# Nanobody substitutions against the flagellar assembly factor FliW

The target is FliW from a candidate division Zixibacteria bacterium.

Target sequence: MVFESEHFGKINYKKSETIWMAKGLLGFEGSHQFILLSPEEQDPFKWLQSVDDESLAFLVIDPLLVKPDFNIDINPKDLAILECKNASDLIIYLLVTIPKGRIEQMTANLQAPIIINRANLHAIQLIINESGHITQYPIFKALEKKLSGDK

Starting nanobody, numbered sequentially along the chain: EVQLVESGGGLVQPGGSLRLSCAASGVTFSFGVMGWFRQAPGKGREFVATHSRYGDSGRTNYADSVKGRFTISRDNAGNSVYLQMNSLRAEDTAVYYCLFSVVGNIRNLDDYAYWGQGTQVTVSS

In silico complex, binder last:
Amino acid sequence: MVFESEHFGKINYKKSETIWMAKGLLGFEGSHQFILLSPEEQDPFKWLQSVDDESLAFLVIDPLLVKPDFNIDINPKDLAILECKNASDLIIYLLVTIPKGRIEQMTANLQAPIIINRANLHAIQLIINESGHITQYPIFKALEKKLSGDK
Amino acid sequence: EVQLVESGGGLVQPGGSLRLSCAASGVTFSFGVMGWFRQAPGKGREFVATHSRYGDSGRTNYADSVKGRFTISRDNAGNSVYLQMNSLRAEDTAVYYCLFSVVGNIRNLDDYAYWGQGTQVTVSS
């Protein structure tokens, strides 16, 4: 399948790579079909690109790279939407914001993670109402430390 | 304040060599992409080479027009990048810009990148 992204240009993808976001994303509840792009294999950032809207893409990161103690409990209703049979199939991504021209001020949203079941590519965005999950968690220093290779 | 400063440009005869340097200051960039774009008069900015580092060793990427002639390298601290340009041709004449980005391969690099001021390379007999 071929898709033209405003962000990446021409993308060739298989239908089997399409992520189904049953409830969409907060503010974009009508957007259900996405693909996960990694411009470089070792790039810590990935892009969640809509395949229905050429302009819609979200920057995401594995929480283990920036907050290793990140943890969530997923209620049975959300597990049912994910059709989850094994918890080890669940992948967590955090949405990243990089302020224009201020990359050192990048943040991750700990309150609204994206959960993907890698076995079937069903996904949801959760809302976490716990005090330790803030929306603008600074990640630049943690990334720098994690990716420096000497610490 | 973050700055990228290029050096090493100049006038050289066809077949000659130059080595460009770019140093970042104001913050330590131990990960991400550093590299070179160039712009000839009346043309758009064109990709030359990148060095991506996310962890151990880096990866390099080159435009087809410079493969085998240009070599990019990056110091151990990750704050400086170099471009060794050999077998220079008239069509290599351009202003060479250094860049740094935390994300790669995106059309909107200006949102995620710092750019240097540029250094002139002129290949003329």
């Amino acid at each position: 399948m071929v898709f033209e992204s405003e962000h990446f240009g021409k993308i060739n993808y298989k239908k089997s790579e399409t992520i189904w976001m049953a409830k969409g994303l907060l503010g974009f509840e009508g957007s259900h079909q996405f693909i996960l792009l990694s411009p470089e294999e070792q790039d810590p950032f990935k892009w969640l690109q809509s395949v229905d809207d050429e302009s819609l893409a979200f920057l995401v990161i594995d929480p283990l790279l920036v907050k290793p103690d990140f943890n969530i409990d997923i209620n049975p209703k959300d597990l049912a939407i994910l059709e989850c049979k094994n918890a080890s199939d669940l992948i967590i991504y955090l949405l990243v914001t990089i302020p224009k021209g201020r990359i050192e001020q990048m943040t991750a949203n700990l309150q609204a993670p994206i959960i993907i079941n890698r076995a079937n590519l069903h996904a949801i965005q959760l809302i976490i109402n716990e005090s330790g999950h803030i929306t603008q968690y600074p990640i630049f220093k943690a990334l720098e430390k994690k990716l420096s290779g000497d610490k | 304040e973050v700055q990228l400063v290029e050096s090493g440009g100049g006038l050289v005869q066809p077949g000659g060599s130059l080595r460009l340097s770019c140093a970042a200051s104001g913050v330590t960039f131990s990960f991400g992409v550093m590299g070179w774009f160039r712009q000839a008069p009346g043309k758009g900015r064109e990709f030359v080479a990148t060095h991506s580092r996310y962890g151990d060793s880096g990866r390099t990427n080159y435009a087809d027009s410079v493969k085998g002639r240009f070599t990019i390298s990056r110091d151990n601290a990750g704050n400086s990048v170099y471009l060794q340009m050999n077998s220079l041709r008239a069509e290599d004449t351009a202003v060479y810009y250094c860049l740094f980005s935390v994300v790669g391969n995106i059309r909107n690099l200006d949102d995620y990148a710092y750019w240097g001021q540029g250094t002139q390379v002129t290949v003329s007999s």

Every structure and outcome described here is a computational prediction, not a measurement.

## 1. I106T

Problem: What does I106T, in CDR3 of the starting design, do to binding?

Solution: It is predicted to be harmless. The binder's I106 rests against target H7 and W47, whereas the smaller threonine only grazes H7. Neighboring R107 gains a hydrogen bond to the target's S5 backbone, which may offset the loss. The starting design remains the incumbent.

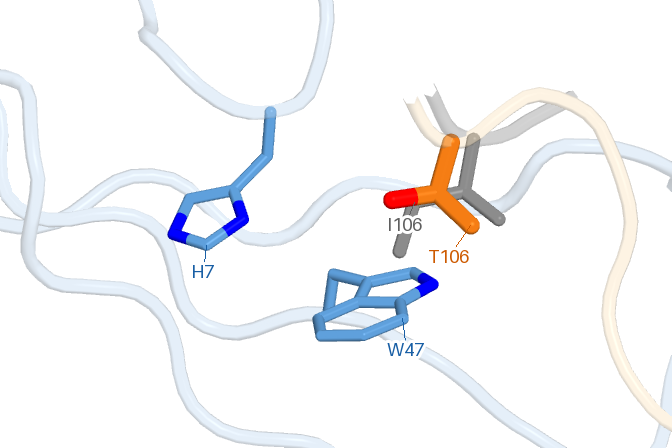
I106T beside target H7 and W47, with the old side chain gray, the new one orange and target residues blue. Here and below, any dashes link polar atoms that lie close in one sampled model; some don't hold up in repeat predictions, and the text doesn't count them.

## 2. S30W and R59K

Problem: How does the incumbent fare with S30W in CDR1 and R59K in CDR2?

Solution: Predicted affinity is about the same. S30 only brushes target E144 and S148, and tryptophan finds no lasting partner. Lysine keeps the charge of R59 but loses its salt bridge to target E41. Elsewhere, binder F29 and N105 gain contacts while I106 and R107 lose some, perhaps an even trade. Neither substitution is kept.

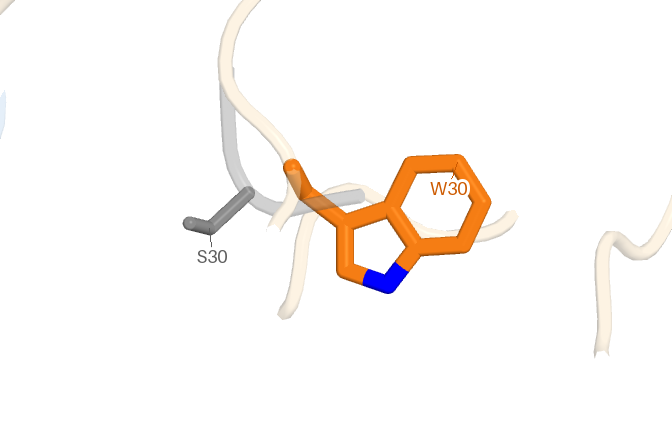
S30W with the old binder laid onto the new pose, and no target residue near enough to draw.

## 3. Y114K

Problem: Does Y114K, at the end of CDR3, change binding?

Solution: Predicted binding hardly moves. The tyrosine lies against target I103 and hydrogen-bonds to E104, while lysine merely skims G101 and I103. Binder V102 also leaves I103, and Y54 picks up target E40. The tyrosine's contacts appear dispensable, but the incumbent stays.

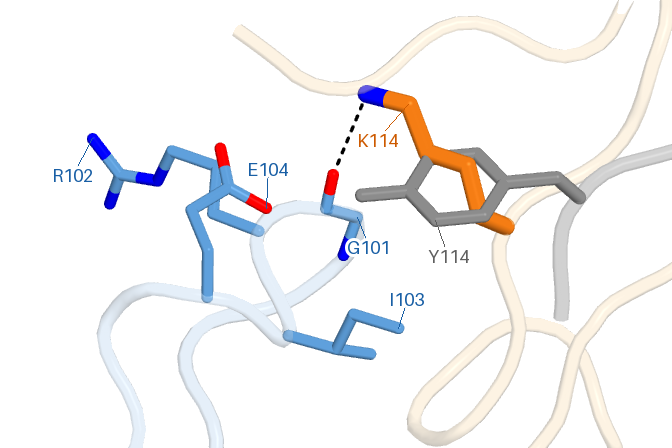
Y114K near target G101, R102, I103 and E104.

## 4. F31R and Y54K

Problem: What follows from combining F31R in CDR1 with Y54K in CDR2?

Solution: Predicted binding is weaker. In the incumbent, F31 nestles among target F140, L143, E144 and L147, and Y54 covers Q42, D43 and P44. The variant cannot be placed reliably on the target. Flexible, charged side chains probably make poor replacements for these rings, especially on the largely nonpolar patch around F31, though neither substitution can be blamed alone. Both are dropped.

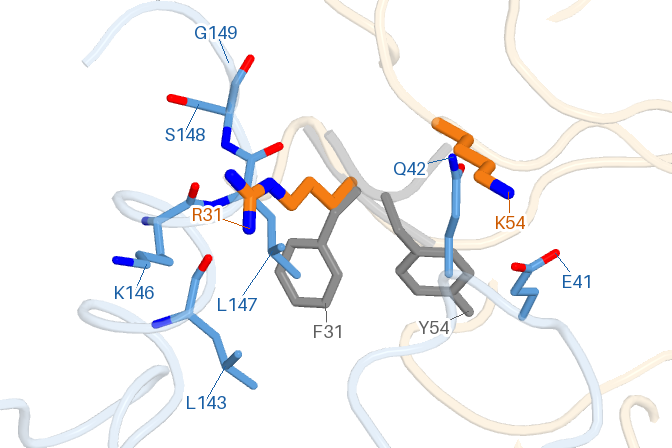
F31R and Y54K laid onto the earlier pose, near target E41, Q42, L143 and K146 through G149.

## 5. G104S

Problem: What is the effect of G104S in CDR3?

Solution: Predicted affinity rises. Glycine makes only glancing contact with target P39 and D43, whereas S104 hydrogen-bonds through its backbone to target Q42. Because the bond uses the backbone, serine may help by steadying the loop. Binder Y54 also reaches target L147, and S52 trades its bond to E40 for contact with E41. This variant becomes the incumbent.

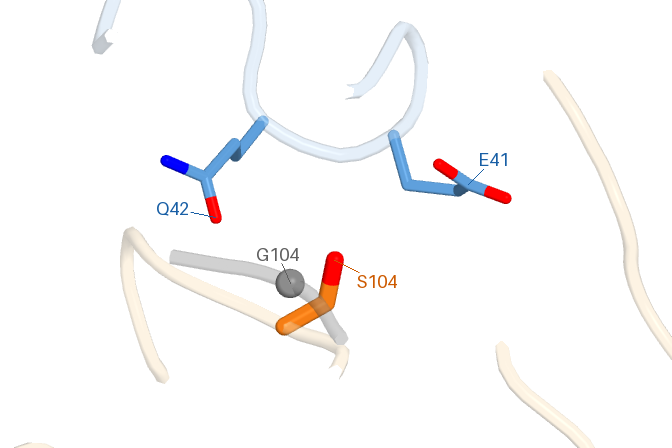
G104S beside target E41 and Q42.

## 6. R59N

Problem: How does the G104S incumbent respond to R59N in CDR2?

Solution: Predicted affinity falls sharply. R59 now lies along target E40 and forms a salt bridge with it; with asparagine, no dependable binding pose emerges. Since lysine was tolerated in variant 2, a long, positive side chain may be what this acidic loop needs, even without a firm salt bridge. Arginine stays.

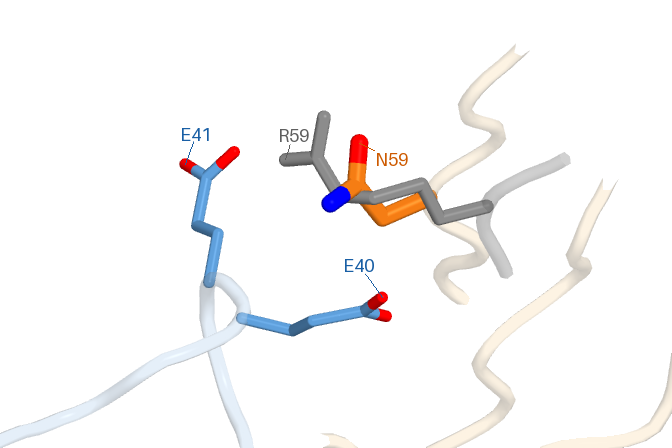
R59N near target E40 and E41.

## 7. I106F and D111Y

Problem: What happens when CDR3 takes both I106F and D111Y?

Solution: The pair is predicted to be harmless. I106 contacts target H7, F8 and W47, none of which phenylalanine holds consistently. Tyrosine still leans on target K100 but gives up D111's salt bridge to it and backbone hydrogen bond with G101. The contacts do not explain why these losses cost so little. The incumbent is unchanged.

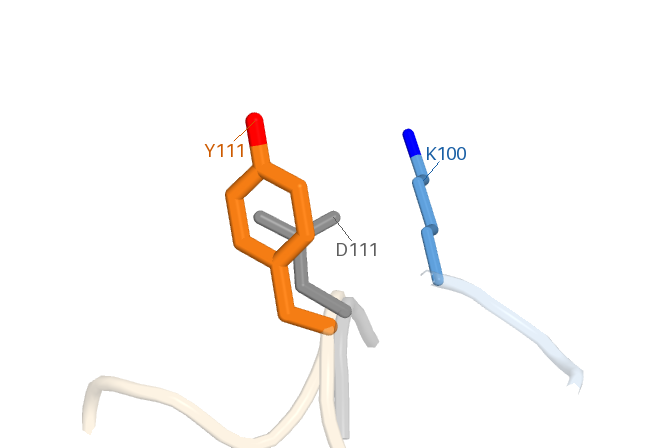
D111Y beside target K100.

## 8. F100T

Problem: How does F100T in CDR3 compare with the incumbent?

Solution: It comes out far behind in the prediction. The binder's F100 presses against target I103, and the threonine variant has no trustworthy pose. A small polar side chain probably cannot cover that isoleucine, and the ring may also support the shape of CDR3. Phenylalanine is retained.

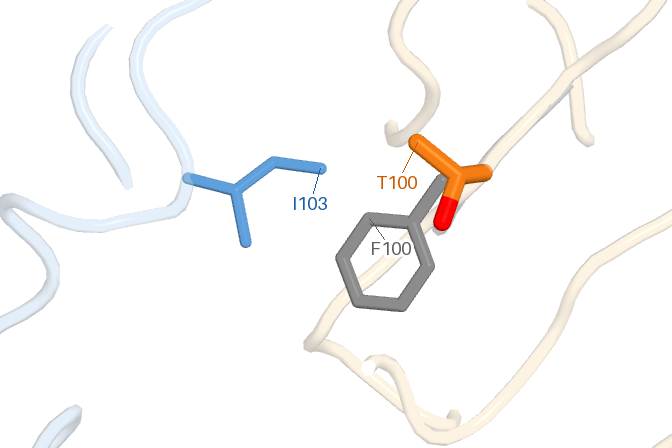
F100T laid onto the earlier pose, next to target I103.

## 9. F31Y

Problem: What does adding a hydroxyl through F31Y do in CDR1?

Solution: It is predicted to weaken binding greatly. F31 fits against target F140, L143, E144 and L147, but with tyrosine the complex becomes uncertain. The hydroxyl may be crowded or buried without a partner. Together with variant 4, this suggests a site that prefers a wholly nonpolar ring. The substitution is discarded.

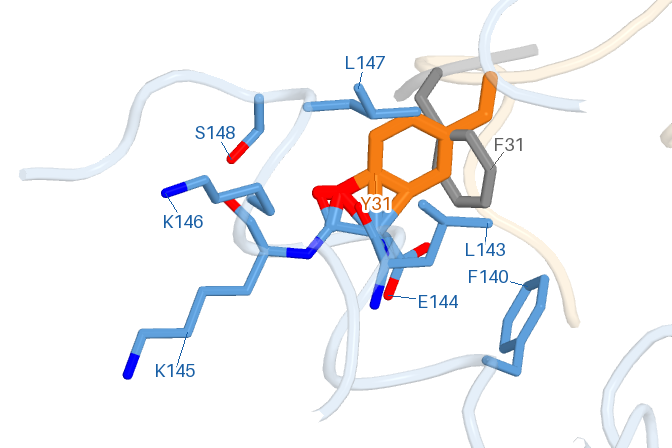
F31Y beside target F140 and L143 through S148.

## 10. V33I and I106Q

Problem: Where does the variant with V33I in CDR1 and I106Q in CDR3 stand?

Solution: It comes out behind in the prediction. Isoleucine at 33 firms up valine's faint contact with target E41. Glutamine at 106 exchanges packing against target H7, F8 and W47 for a backbone hydrogen bond with H7, while binder R107 loses its bonds to the S5 and H7 backbones. That rearrangement may be the cost, but the pair does not isolate it. The incumbent stands.

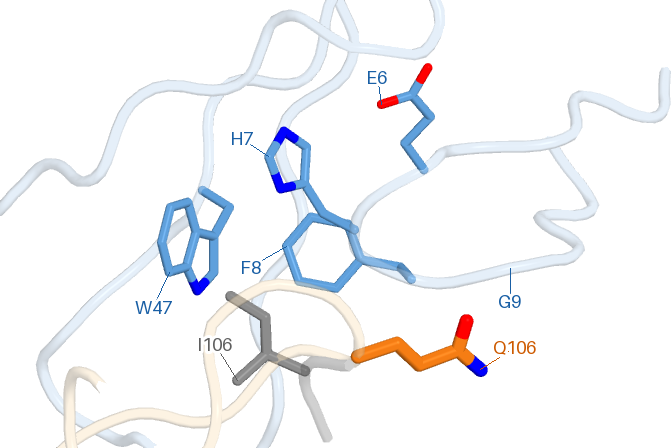
I106Q among target E6, H7, F8, G9 and W47.

## 11. N105Y

Problem: How does N105Y in CDR3 affect binding?

Solution: The substitution is predicted to be harmful. Asparagine sits loosely near target H7, F8, P39 and E41, and tyrosine settles against F8, L37 and P39. However, binder V27 loses target F140, D111 loses its salt bridge to K100, and Y114 loses R102. The bulky ring may gain local packing at the expense of the wider fit. N105 stays.

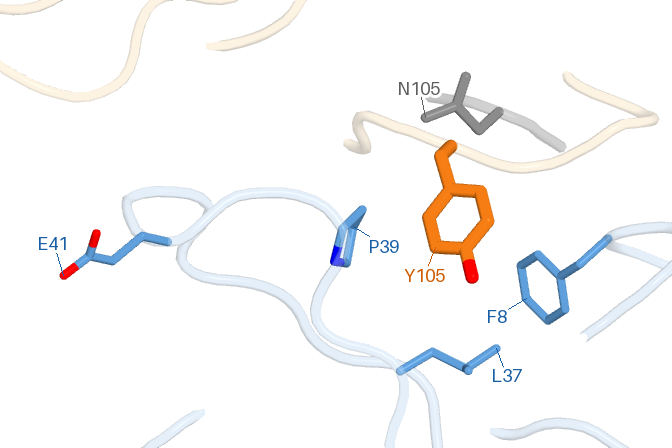
N105Y near target F8, L37, P39 and E41.

## 12. Y114H

Problem: What comes of placing a smaller ring in CDR3 with Y114H?

Solution: Predicted affinity is essentially unchanged. Y114 spans target G101, R102 and I103 and hydrogen-bonds to the I103 backbone and E104; histidine keeps only G101. The binder shifts, so its E1 pairs with target R102 and its V2 and F29 reach I103, while CDR2 loses contacts. These changes may cancel, and the incumbent is retained.

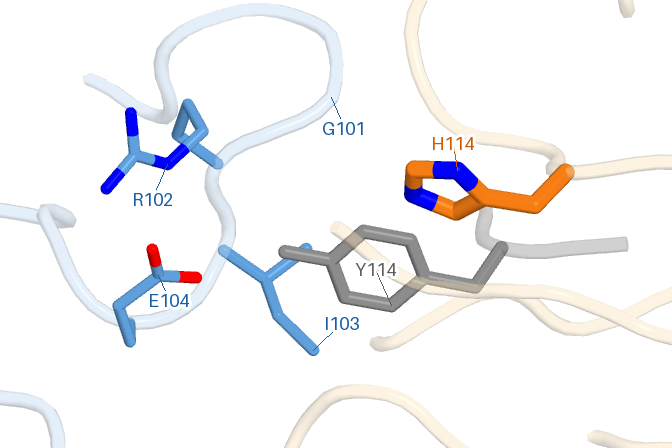
Y114H beside target G101, R102, I103 and E104.

## 13. Y54W and D111N

Problem: What results from Y54W in CDR2 together with D111N in CDR3?

Solution: Predicted binding is stronger. Tryptophan keeps tyrosine's contacts with target Q42, D43 and P44, lets go of L147 and adds a hydrogen bond to E40, as does binder S52. Asparagine at 111 loses the salt bridge to target K100 and the backbone bond with G101. New hydrogen bonds to the acidic loop plausibly outweigh those losses, though credit cannot be divided between the substitutions. Both join G104S in the new incumbent.

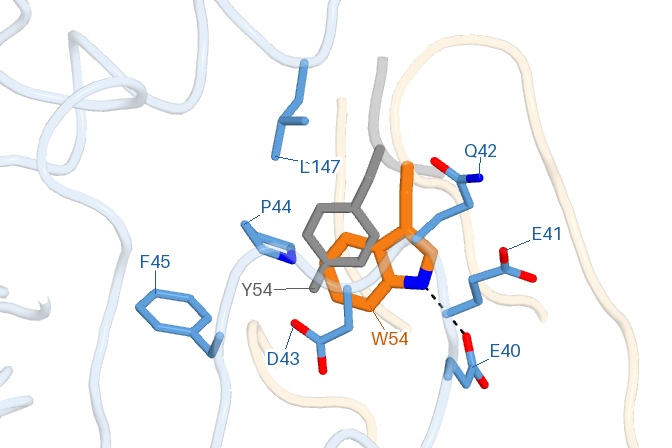
Y54W beside target E40 through F45 and L147.

## 14. V33I

Problem: What does V33I alone do in CDR1 of this incumbent?

Solution: Predicted affinity rises substantially. Valine has no consistent target partner here, whereas the longer isoleucine reaches target E41 and Q42. The pose shifts: binder S52 and W54 release their bonds to E40, and W54 leaves Q42 and gains target L65 and L143. Better burial of that large ring may account for much of the gain. V33I is carried forward; its showing in variant 10 may reflect I106Q or the different background.

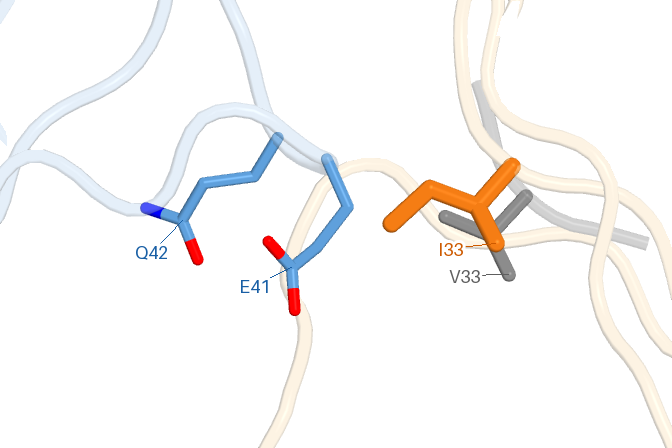
V33I beside target E41 and Q42.

## 15. I33T and S104Y

Problem: How does the incumbent fare with I33T in CDR1 and S104Y in CDR3?

Solution: Predicted binding is much weaker. Threonine replaces I33's packing on target E41 and Q42 with a hydrogen bond to the E41 backbone. Tyrosine preserves S104's contact with E41 and backbone bond to Q42. Elsewhere, binder F29 loses target F140, V103 loses W47, and N105 trades its bond to E41 for one to H7. Lost packing at 33 would fit variant 14, but tyrosine's bulk could also contribute. Neither is kept.

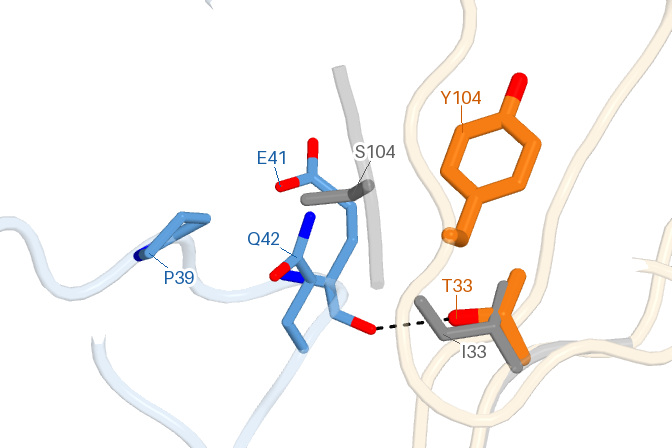
S104Y and I33T near target P39, E41 and Q42.

## The final design

Variant 14 is the best overall. It carries V33I, Y54W, G104S and D111N, has a confidently modelled interface, and is predicted to bind far more strongly than the starting design.

Final sequence: EVQLVESGGGLVQPGGSLRLSCAASGVTFSFGIMGWFRQAPGKGREFVATHSRWGDSGRTNYADSVKGRFTISRDNAGNSVYLQMNSLRAEDTAVYYCLFSVVSNIRNLDNYAYWGQGTQVTVSS

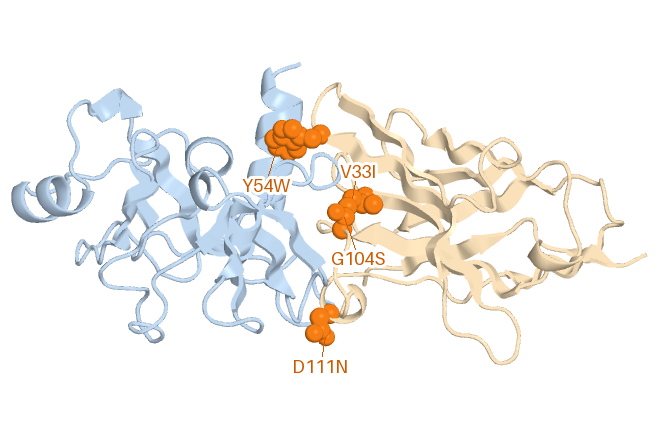
The final complex, with the target pale blue, the binder pale orange and side chains that differ from the start as orange spheres.

## What this target wants from a binder

The predictions favor nonpolar side chains on the target's hydrophobic patches: binder F31 against F140, L143 and L147, W54 against P44, L65, L143 and L147, and F100 against I103. Along the target's E40 to Q42 stretch, they favor isoleucine at binder position 33, a long positive side chain at 59, and serine over glycine at 104.

Binder V102, V103 and Y112 add packing around target F45, W47 and I98, and R107 forms a salt bridge with target E4, though none of these was varied. Positions 111 and 114 appear tolerant, and 106 accepts some substitutions.

The predictions argue against polar or charged groups at 31, a short neutral residue at 59, a small polar one at 100 and a bulky ring at 105. They also disfavor I106Q and the combination of I33T with S104Y, although these were tried only in pairs.